# Nanobody design against a bacterial DUF2442 protein

The target is a bacterial DUF2442 domain-containing protein, possibly just one domain of it.

Target sequence: MLLDVIHVEACNDFSLRLQFENGEWRRFDMTPWLSLKPWSRIQSLGEFRRARVDYGTVVWPGEIDIAPETLYDQSEPLIELSQSDGSARTYHNTGTHKVKNP

Starting nanobody: EVQLVESGGGLVQAGGSLRLFCAASGFTVSDELVAWLRQAPGKRREWVAYINKGGNIRYADSVRDRFTISRDNAKNTVSLQMNSLKPEDTAIYFCAAINPDPSAFLISFSEFQHWGQGTQVTVSS

Co-folded model of the target and the binder:
């Protein structure tokens, strides 16, 4: 059963922080892929950070994508921290809540 | 000098219990987030449980209701009580510590600043 990606953050170390539709957060290290076509086209940080979710996976400009199975199977779990005062206050406004870049 | 030293590992029958200890020196366990992680043969490292500075505790789904993490500030230790052990709990168990950014809600294994050497837990059927 495929798990869709529902959130992505591209980090300065060329990793992706991913949330899947089952609620799991995972980290995918993109660096082994950046020497391979077509991902060599996003090996600059400026291009890499243009990652977005589309079609249940991660896409970049130029029709560059990666299979969601690869993202899930070759990522490692992230530890989600329990609610702190900071986490709780993200629910006090109708404003956007986003994972900060590490 | 910062050190984390795990103890309490061993061989136990399925359904049994074991208690692991993580002794810290060079820092105070209540000043950091302390986590237990494990790595089974042929598998990637996975998170088990943590206790943060404020005493908030979380468990991975696979161990919820069977494992209990606790902190003893007087002894500067964190422990993991493991009940109802299964063969799939067989792994090397590590304790690790991090002082995370107050605004962080995710951390990766590579961000942990201090690691123990690990202690082997083997659950036989």
């Amino acid at each position: 059963m495929l798990l869709d990606v529902i959130h992505v953050e591209a980090c300065n170390d060329f990793s992706l922080r991913l949330q899947f539709e089952n609620g799991e957060w995972r980290r995918f290290d993109m660096t082994p892929w950046l020497s391979l076509k077509p991902w060599s086209r996003i090996q600059s940080l400026g291009e890499f950070r243009r990652a977005r979710v589309d079609y249940g996976t991660v896409v970049w400009p130029g029709e560059i994508d990666i299979a969601p199975e690869t993202l899930y199977d070759q990522s490692e779990p992230l530890i989600e921290l329990s609610q702190s005062d900071g986490s709780a206050r993200t629910y006090h406004n109708t404003g956007t809540h986003k994972v900060k870049n590490p | 000098e910062v050190q984390l030293v795990e103890s309490g590992g061993g061989l136990v029958q399925a359904g049994g219990s074991l208690r692991l200890f993580c002794a810290a020196s060079g820092f105070t366990v209540s000043d950091e987030l302390v986590a237990w992680l494990r790595q089974a043969p042929g598998k990637r490292r996975e998170w088990v449980a943590y206790i943060n500075k404020g005493g908030n505790i979380r468990y991975a789904d696979s161990v919820r209701d069977r494992f209990t993490i606790s902190r003893d500030n007087a002894k500067n230790t964190v422990s993991l009580q493991m009940n109802s052990l299964k063969p799939e709990d067989t792994a090397i168990y590590f304790c690790a510590a991090i002082n995370p950014d107050p605004s962080a809600f995710l951390i990766s294994f590579s961000e942990f600043q201090h690691w123990g050497q690990g202690t082997q837990v083997t659950v036989s059927s």

The site follows a target strand from Glu76 to Glu80 into the loop beginning at Leu81, with the strand residues Arg17 and Trp25 alongside. The starting nanobody pairs its CDR3 backbone with this stretch, supported by CDR2 and framework Trp47. All structures and binding effects here are computed predictions, not measurements.

Numbering is sequential along each chain. Changed residues always belong to the binder, and the residues they touch belong to the target. The starting nanobody is the first lead.

## Round 1

Arginine 58 goes to lysine, proline 100 to isoleucine and phenylalanine 109 to leucine. Arg58 hydrogen-bonds to the Glu80 backbone, Pro100 rests on Leu81, and Phe109 covers Pro77 and Ile79.

Predicted affinity is about level, so the lead stays. Lys58 adds a salt bridge to Glu80 and Leu109 keeps both partners, but Ile100 only grazes Leu81 and binder Tyr50 loses its bond to Glu80. Gains and losses may cancel.

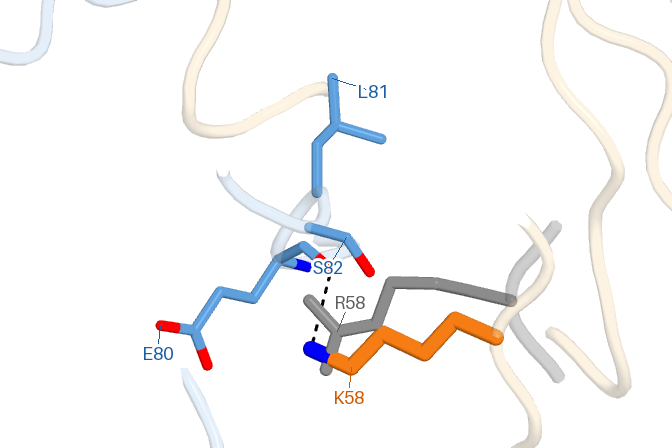
Arginine 58 to lysine near Glu80 and Ser82, with the old side chain gray, the new one orange and target residues blue. These views use one predicted model apiece and draw its polar contacts as dashes; the text goes by what most predictions agree on, which may be fewer bonds.

## Round 2

The changes are phenylalanine 105 to threonine, isoleucine 107 to tyrosine and serine 108 to tyrosine. Phe105 lies against Trp25, Ile107 against Ile79 and Leu81, and Ser108 brushes Arg27, Glu76 and Leu78.

Predicted binding is lower, and the variant cannot be placed reliably. Two bulky tyrosines may crowd the backbone pairing.

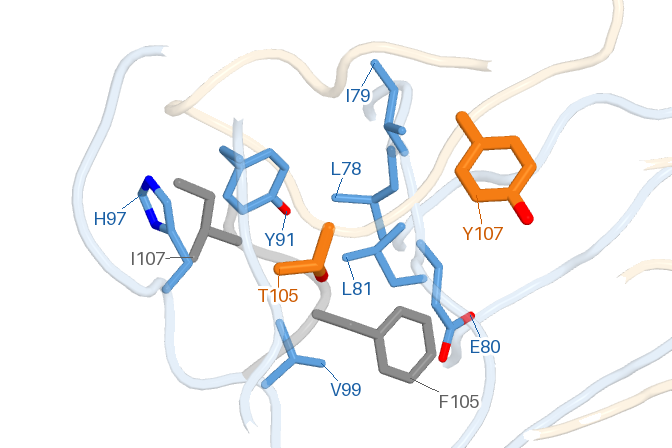
Phenylalanine 105 to threonine and isoleucine 107 to tyrosine along target Leu78 to Leu81.

## Round 3

Tyrosine 50 goes to arginine, leucine 106 to glutamine and serine 108 to isoleucine. Tyr50 covers Ile79 and Leu81, Leu106 sits among Arg17, Trp25, Leu78 and Glu80, and Ser108 makes only glancing contact.

These changes impair modelled binding, leaving no dependable pose. Polar side chains at 50 and 106 probably suit these greasy surfaces poorly.

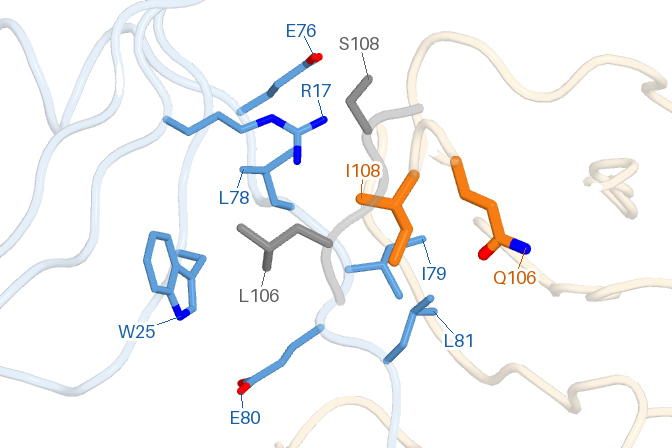
Leucine 106 to glutamine and serine 108 to isoleucine, overlaid on the earlier pose near target Trp25, Glu76 and Leu78.

## Round 4

This round takes tyrosine 50 to asparagine, phenylalanine 105 to tryptophan and phenylalanine 112 to isoleucine. Tyr50 and Phe112 both press on Ile79, while Phe105 meets Trp25.

Binding is predicted to weaken, and the geometry is uncertain. Removing two rings from around Ile79 is a plausible cause.

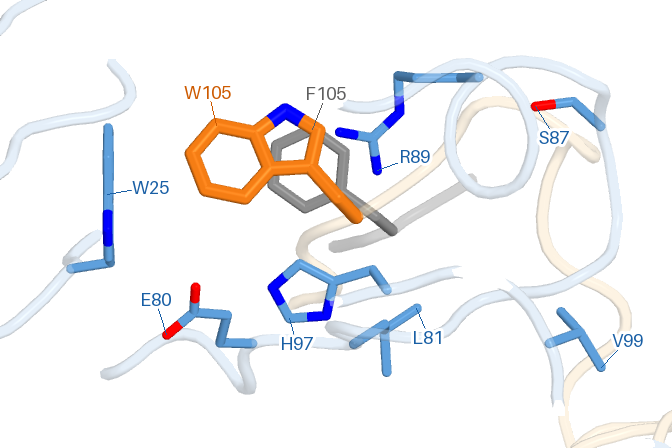
Phenylalanine 105 to tryptophan near target Trp25 and Leu81.

## Round 5

Phenylalanine 105 goes to arginine and phenylalanine 109 to tyrosine. Phe105 touches Trp25 and shares a backbone hydrogen bond with Leu81, while Phe109 covers Pro77 and Ile79.

The variant gains predicted affinity and becomes the current lead. Arg105 keeps the backbone bond and trades Trp25 for a salt bridge with Glu9, while Tyr109 packs as before. The bridge may outweigh repulsion from the target's nearby Arg17, though neither change is tested alone.

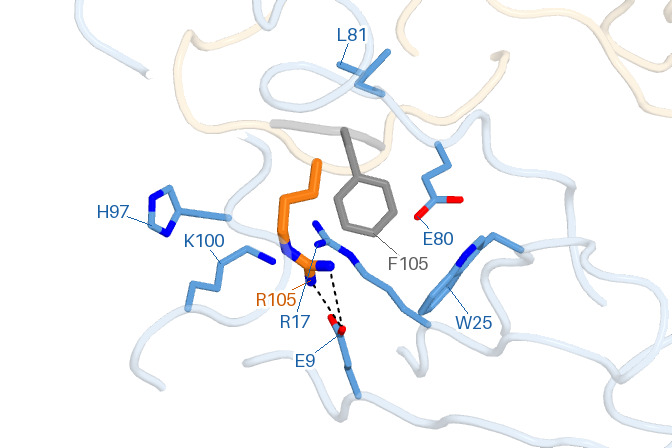
Phenylalanine 105 to arginine near target Glu9, Arg17 and Trp25.

## Round 6

The changes are tyrosine 50 to tryptophan, arginine 58 to tyrosine and leucine 106 to threonine. Tyr50 bonds to the Glu80 and Ser82 backbones, Arg58 now pairs with the Glu80 carboxylate, and Leu106 sits by Trp25 and Leu78.

Predicted binding is far lower, with no trustworthy pose. Losing a hydroxyl, a charge and hydrophobic bulk together could explain this.

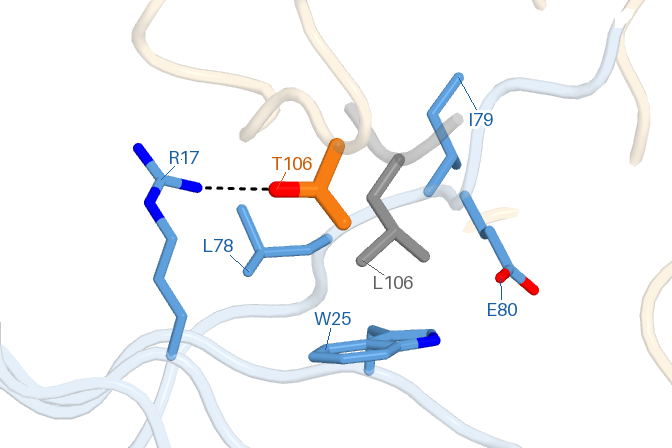
Leucine 106 to threonine among target Arg17, Trp25, Leu78 and Glu80.

## Round 7

Arginine 58 goes to lysine, arginine 105 to phenylalanine and tyrosine 109 to phenylalanine. The arginines form salt bridges with Glu80 and Glu9 respectively, and Tyr109 covers Pro77 and Ile79.

Swapped into the current lead, these impair predicted binding. Phe105 returns to Trp25, Lys58 hardly reaches Glu80, and Phe109 keeps its packing and adds Glu76. The lost salt bridges are the likely cost.

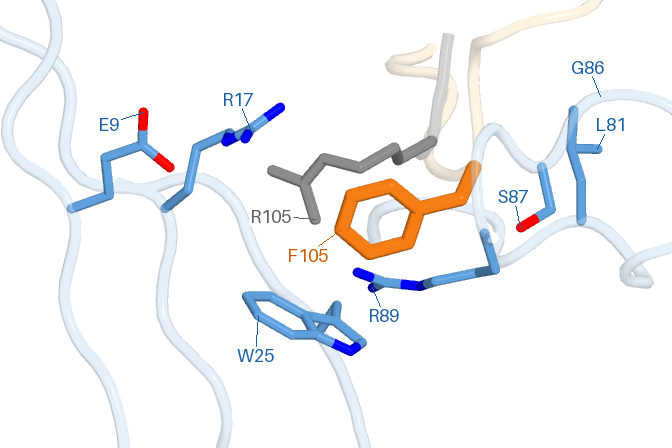
Arginine 105 to phenylalanine near target Glu9, Arg17 and Trp25.

## Round 8

This round takes glycine 54 to arginine, arginine 58 to lysine and leucine 106 to phenylalanine. Gly54 has no stable contact, Arg58 pairs with Glu80, and Leu106 touches Arg17, Trp25, Leu78 and Glu80.

Computed binding improves, making this the current lead. Phe106 meets the same residues, Lys58 holds Glu80 by backbone and side chain, and Arg54 sits near the like-charged Arg89. The pose shifts, costing binder Tyr50 its Glu80 bond and binder Pro100 its Leu81 contact. A ring may fill the patch by Trp25 better, but the credit cannot be separated.

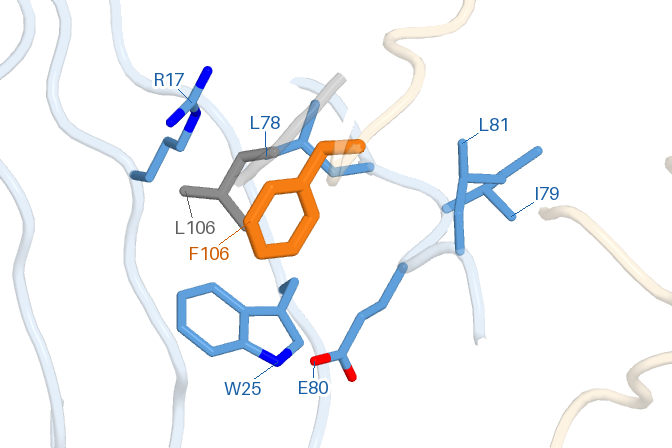
Leucine 106 to phenylalanine among target Arg17, Trp25, Leu78 and Glu80.

## Round 9

Phenylalanine 106 goes to tryptophan and serine 108 to isoleucine. Phe106 occupies the Trp25 patch, and Ser108 now rests on Glu76.

The result is a large loss of predicted affinity. Trp106 additionally reaches Ile79, and Ile108 adds Arg27 and Leu78. These extra contacts do not explain the loss, though crowding is possible.

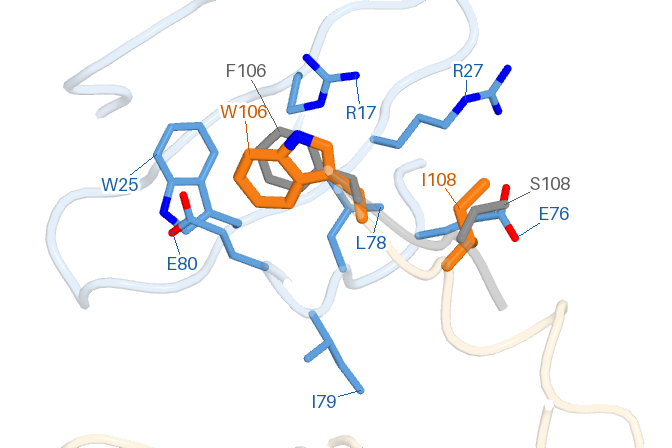
Phenylalanine 106 to tryptophan and serine 108 to isoleucine near target Trp25, Arg27 and Leu78.

## Round 10

The changes are alanine 104 to leucine and tyrosine 109 to isoleucine. Ala104 skims Leu81, and Tyr109 spans Pro77 and Ile79.

Predicted binding is lower. Leu104 adds no contact, and Ile109 reaches only Pro77, although binder Ile107 picks up Ile79. A beta-branched side chain at 109 may be poorly shaped to span both.

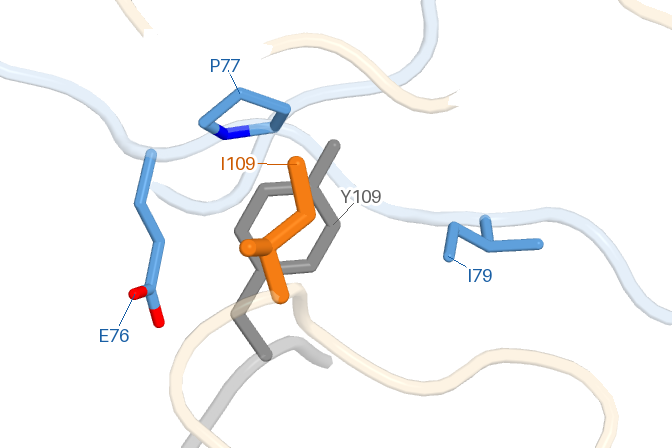
Tyrosine 109 to isoleucine beside target Glu76, Pro77 and Ile79.

## Round 11

Alanine 104 goes to methionine, phenylalanine 106 to tyrosine and glutamate 111 to histidine. Ala104 skims Leu81, Phe106 fills the Trp25 patch, and Glu111 has no lasting partner in this lead.

The changes severely impair modelled binding, and no clear pose emerges. Burying a hydroxyl at 106 is one possible penalty.

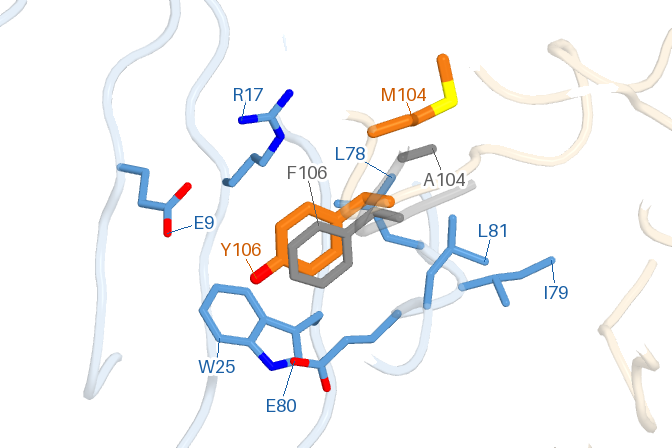
Phenylalanine 106 to tyrosine and alanine 104 to methionine near target Arg17, Trp25 and Leu81.

## Round 12

This round takes tyrosine 50 to leucine, proline 102 to tryptophan and glutamate 111 to leucine. Only Tyr50 has steady contacts, covering Ile79 and Leu81 and hydrogen-bonding to Ser82.

Predicted binding weakens sharply, and placement is unreliable. Suspicion falls on position 50, where leucine offers neither ring nor hydroxyl.

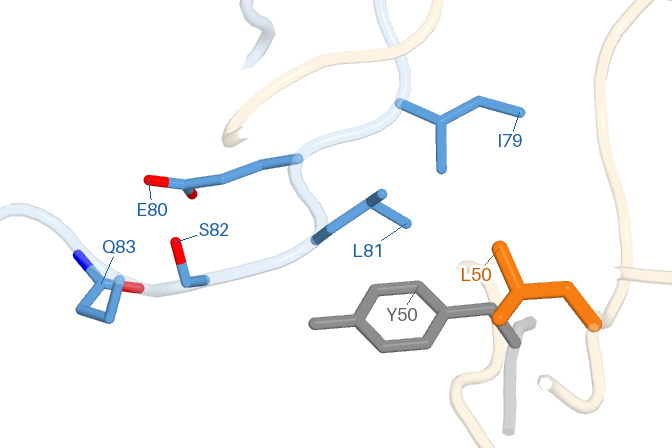
Tyrosine 50 to leucine beside target Ile79, Leu81 and Ser82.

## Round 13

Asparagine 56 goes to isoleucine, proline 100 to valine and serine 108 to alanine. Ser108 touches Glu76, while the other two have no consistent contact.

Predicted affinity rises, and the variant becomes the current lead. In a shifted pose, Ile56 meets Ser84, Ala108 keeps Glu76, and Val100 remains without a partner. Binder Ala104 gains a backbone hydrogen bond to Gln83. A longer hold on the target loop may account for the gain.

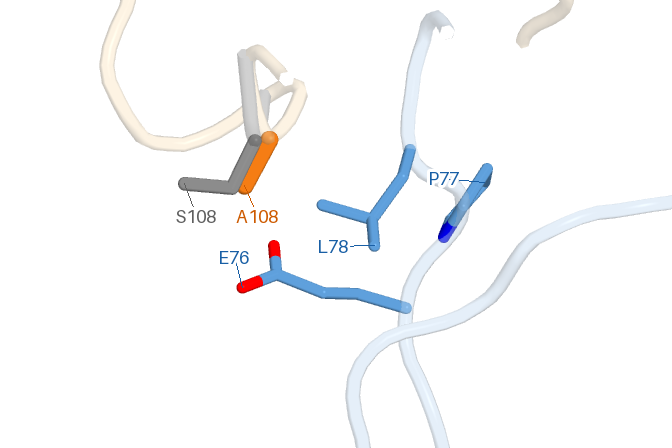
Serine 108 to alanine beside target Glu76, Pro77 and Leu78.

## Round 14

The changes are alanine 104 to glutamine, arginine 105 to phenylalanine and phenylalanine 106 to leucine. The old residues engage Gln83, Glu9 and the Trp25 patch respectively.

Computed binding is lower. The pose moves, the Gln83 and Glu9 links vanish, and Leu106 misses Arg17. Phe105 finds Trp25 and Tyr91, binder Tyr50 gains Asp85, and binder Glu111 pairs with Arg17, apparently without making up the difference.

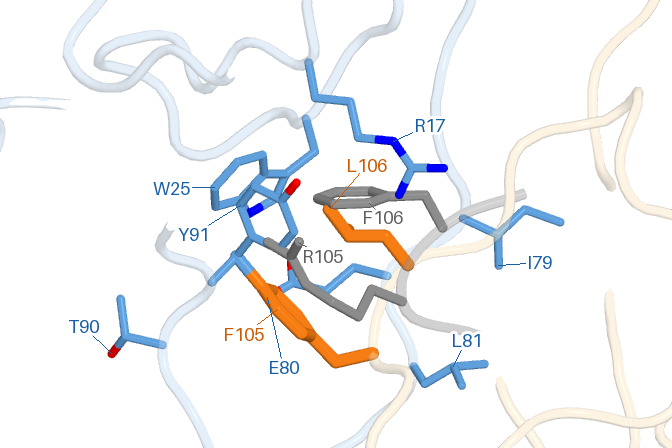
Arginine 105 to phenylalanine and phenylalanine 106 to leucine near target Arg17, Trp25 and Tyr91.

## Round 15

Isoleucine 56 goes to asparagine and arginine 105 to tyrosine. Ile56 leans on Ser84, and Arg105 pairs with Glu9.

Together they impair predicted binding. Asn56 only brushes Ser84, while Tyr105 keeps the Leu81 backbone bond and touches Tyr91. Aromatic packing again seems a poor substitute for the salt bridge, though position 56 may contribute.

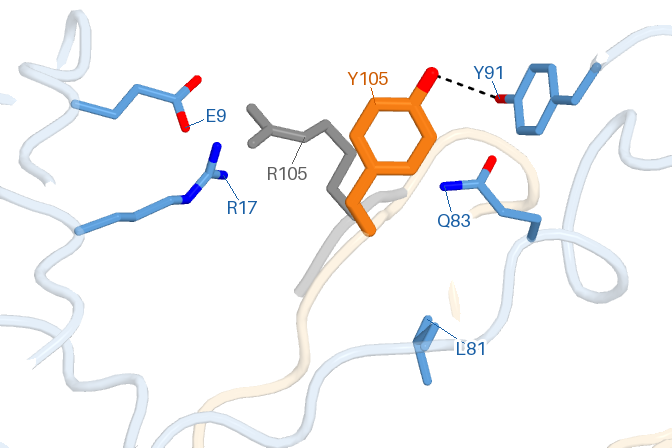
Arginine 105 to tyrosine near target Glu9, Leu81 and Tyr91.

## Round 16

This round takes phenylalanine 106 to methionine, isoleucine 107 to tyrosine and phenylalanine 112 to leucine. Phe106 fills the Trp25 patch, Ile107 bonds to the Ile79 backbone and touches Leu81, and Phe112 covers Ile79.

Predicted binding is greatly weakened, with no settled pose. As in round 2, tyrosine may be too large for position 107, and two lost rings could add to the cost.

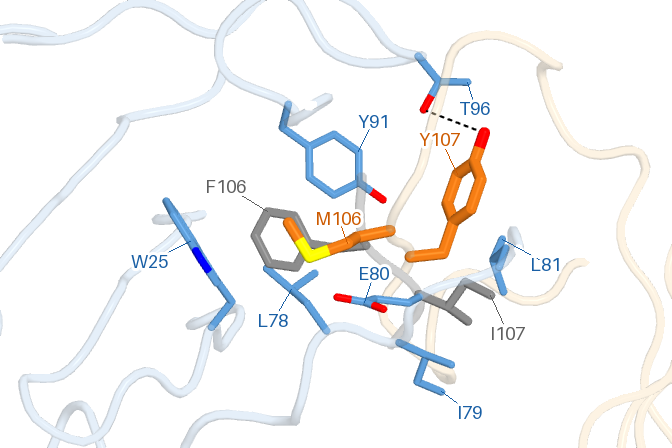
Phenylalanine 106 to methionine and isoleucine 107 to tyrosine near target Trp25, Ile79 and Leu81.

## Round 17

Arginine 105 goes to histidine, phenylalanine 106 to methionine and isoleucine 107 to methionine. The old side chains meet Glu9, the Trp25 patch and Leu81 respectively.

Predicted affinity falls steeply. Both backbone bonds survive in a shifted pose, and Met107 covers Ile79 and Leu81, but His105 loses Glu9 and Met106 loses Arg17. Backbone pairing alone appears insufficient.

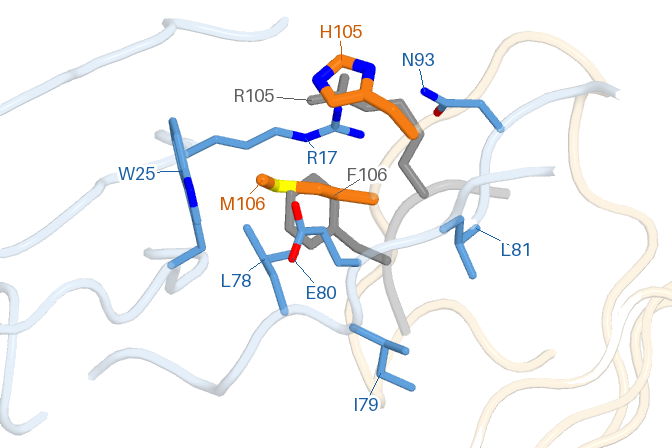
Phenylalanine 106 to methionine and arginine 105 to histidine near target Arg17, Trp25 and Leu81.

## Round 18

The changes are tyrosine 50 to leucine, arginine 105 to asparagine and isoleucine 107 to asparagine. Tyr50 bonds to Ser82 and joins Ile107 against Leu81, while Arg105 pairs with Glu9.

Expected binding is far lower, and the pose is unresolved. The variant probably gives up a hydrogen bond, a salt bridge and hydrophobic packing at once.

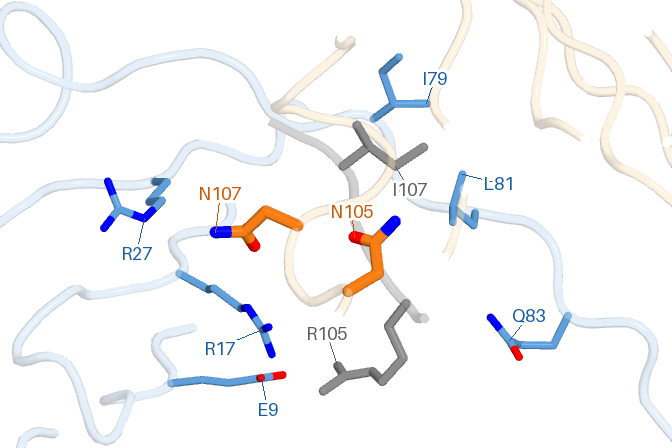
Arginine 105 to asparagine and isoleucine 107 to asparagine, overlaid on the earlier pose near target Glu9, Ile79 and Leu81.

## What the target wants

The best design is the round 13 lead, which also carries the changes from rounds 5 and 8. It is predicted to bind far better than the start, with moderate confidence in its interface.

Final sequence: EVQLVESGGGLVQAGGSLRLFCAASGFTVSDELVAWLRQAPGKRREWVAYINKRGIIKYADSVRDRFTISRDNAKNTVSLQMNSLKPEDTAIYFCAAINVDPSARFIAYSEFQHWGQGTQVTVSS

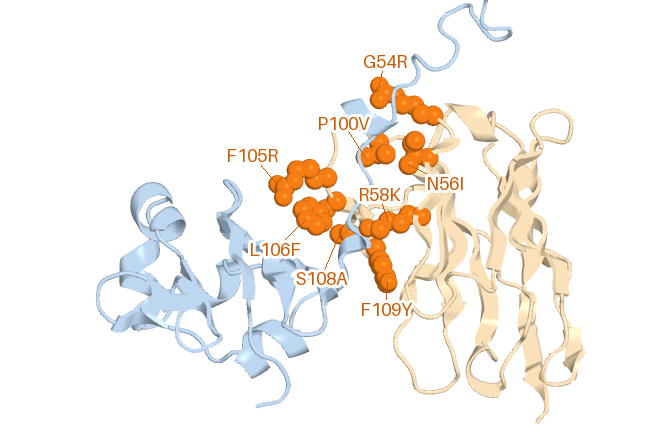
The final complex, with the target pale blue, the binder pale orange and side chains that differ from the start as orange spheres.

Every round combines changes, so preferences at single positions remain inferences. The predictions favor a CDR3 whose backbone at 105 and 107 pairs with target Leu81 and Ile79. Along it, they favor arginine at 105 to reach Glu9, phenylalanine at 106 for the Trp25 patch, isoleucine at 107, and small residues at 104 and 108. Binder Trp47, Tyr50, Tyr109 and Phe112 surround target Ile79 with rings, while binder Lys58 and Ile56 extend the interface to Glu80 and Ser84.

The predictions disfavor replacing binder Tyr50 or Ile107, removing the charge at 105, putting polar or oversized side chains at 106, and adding bulk at 108, even when that bulk touches more of the target.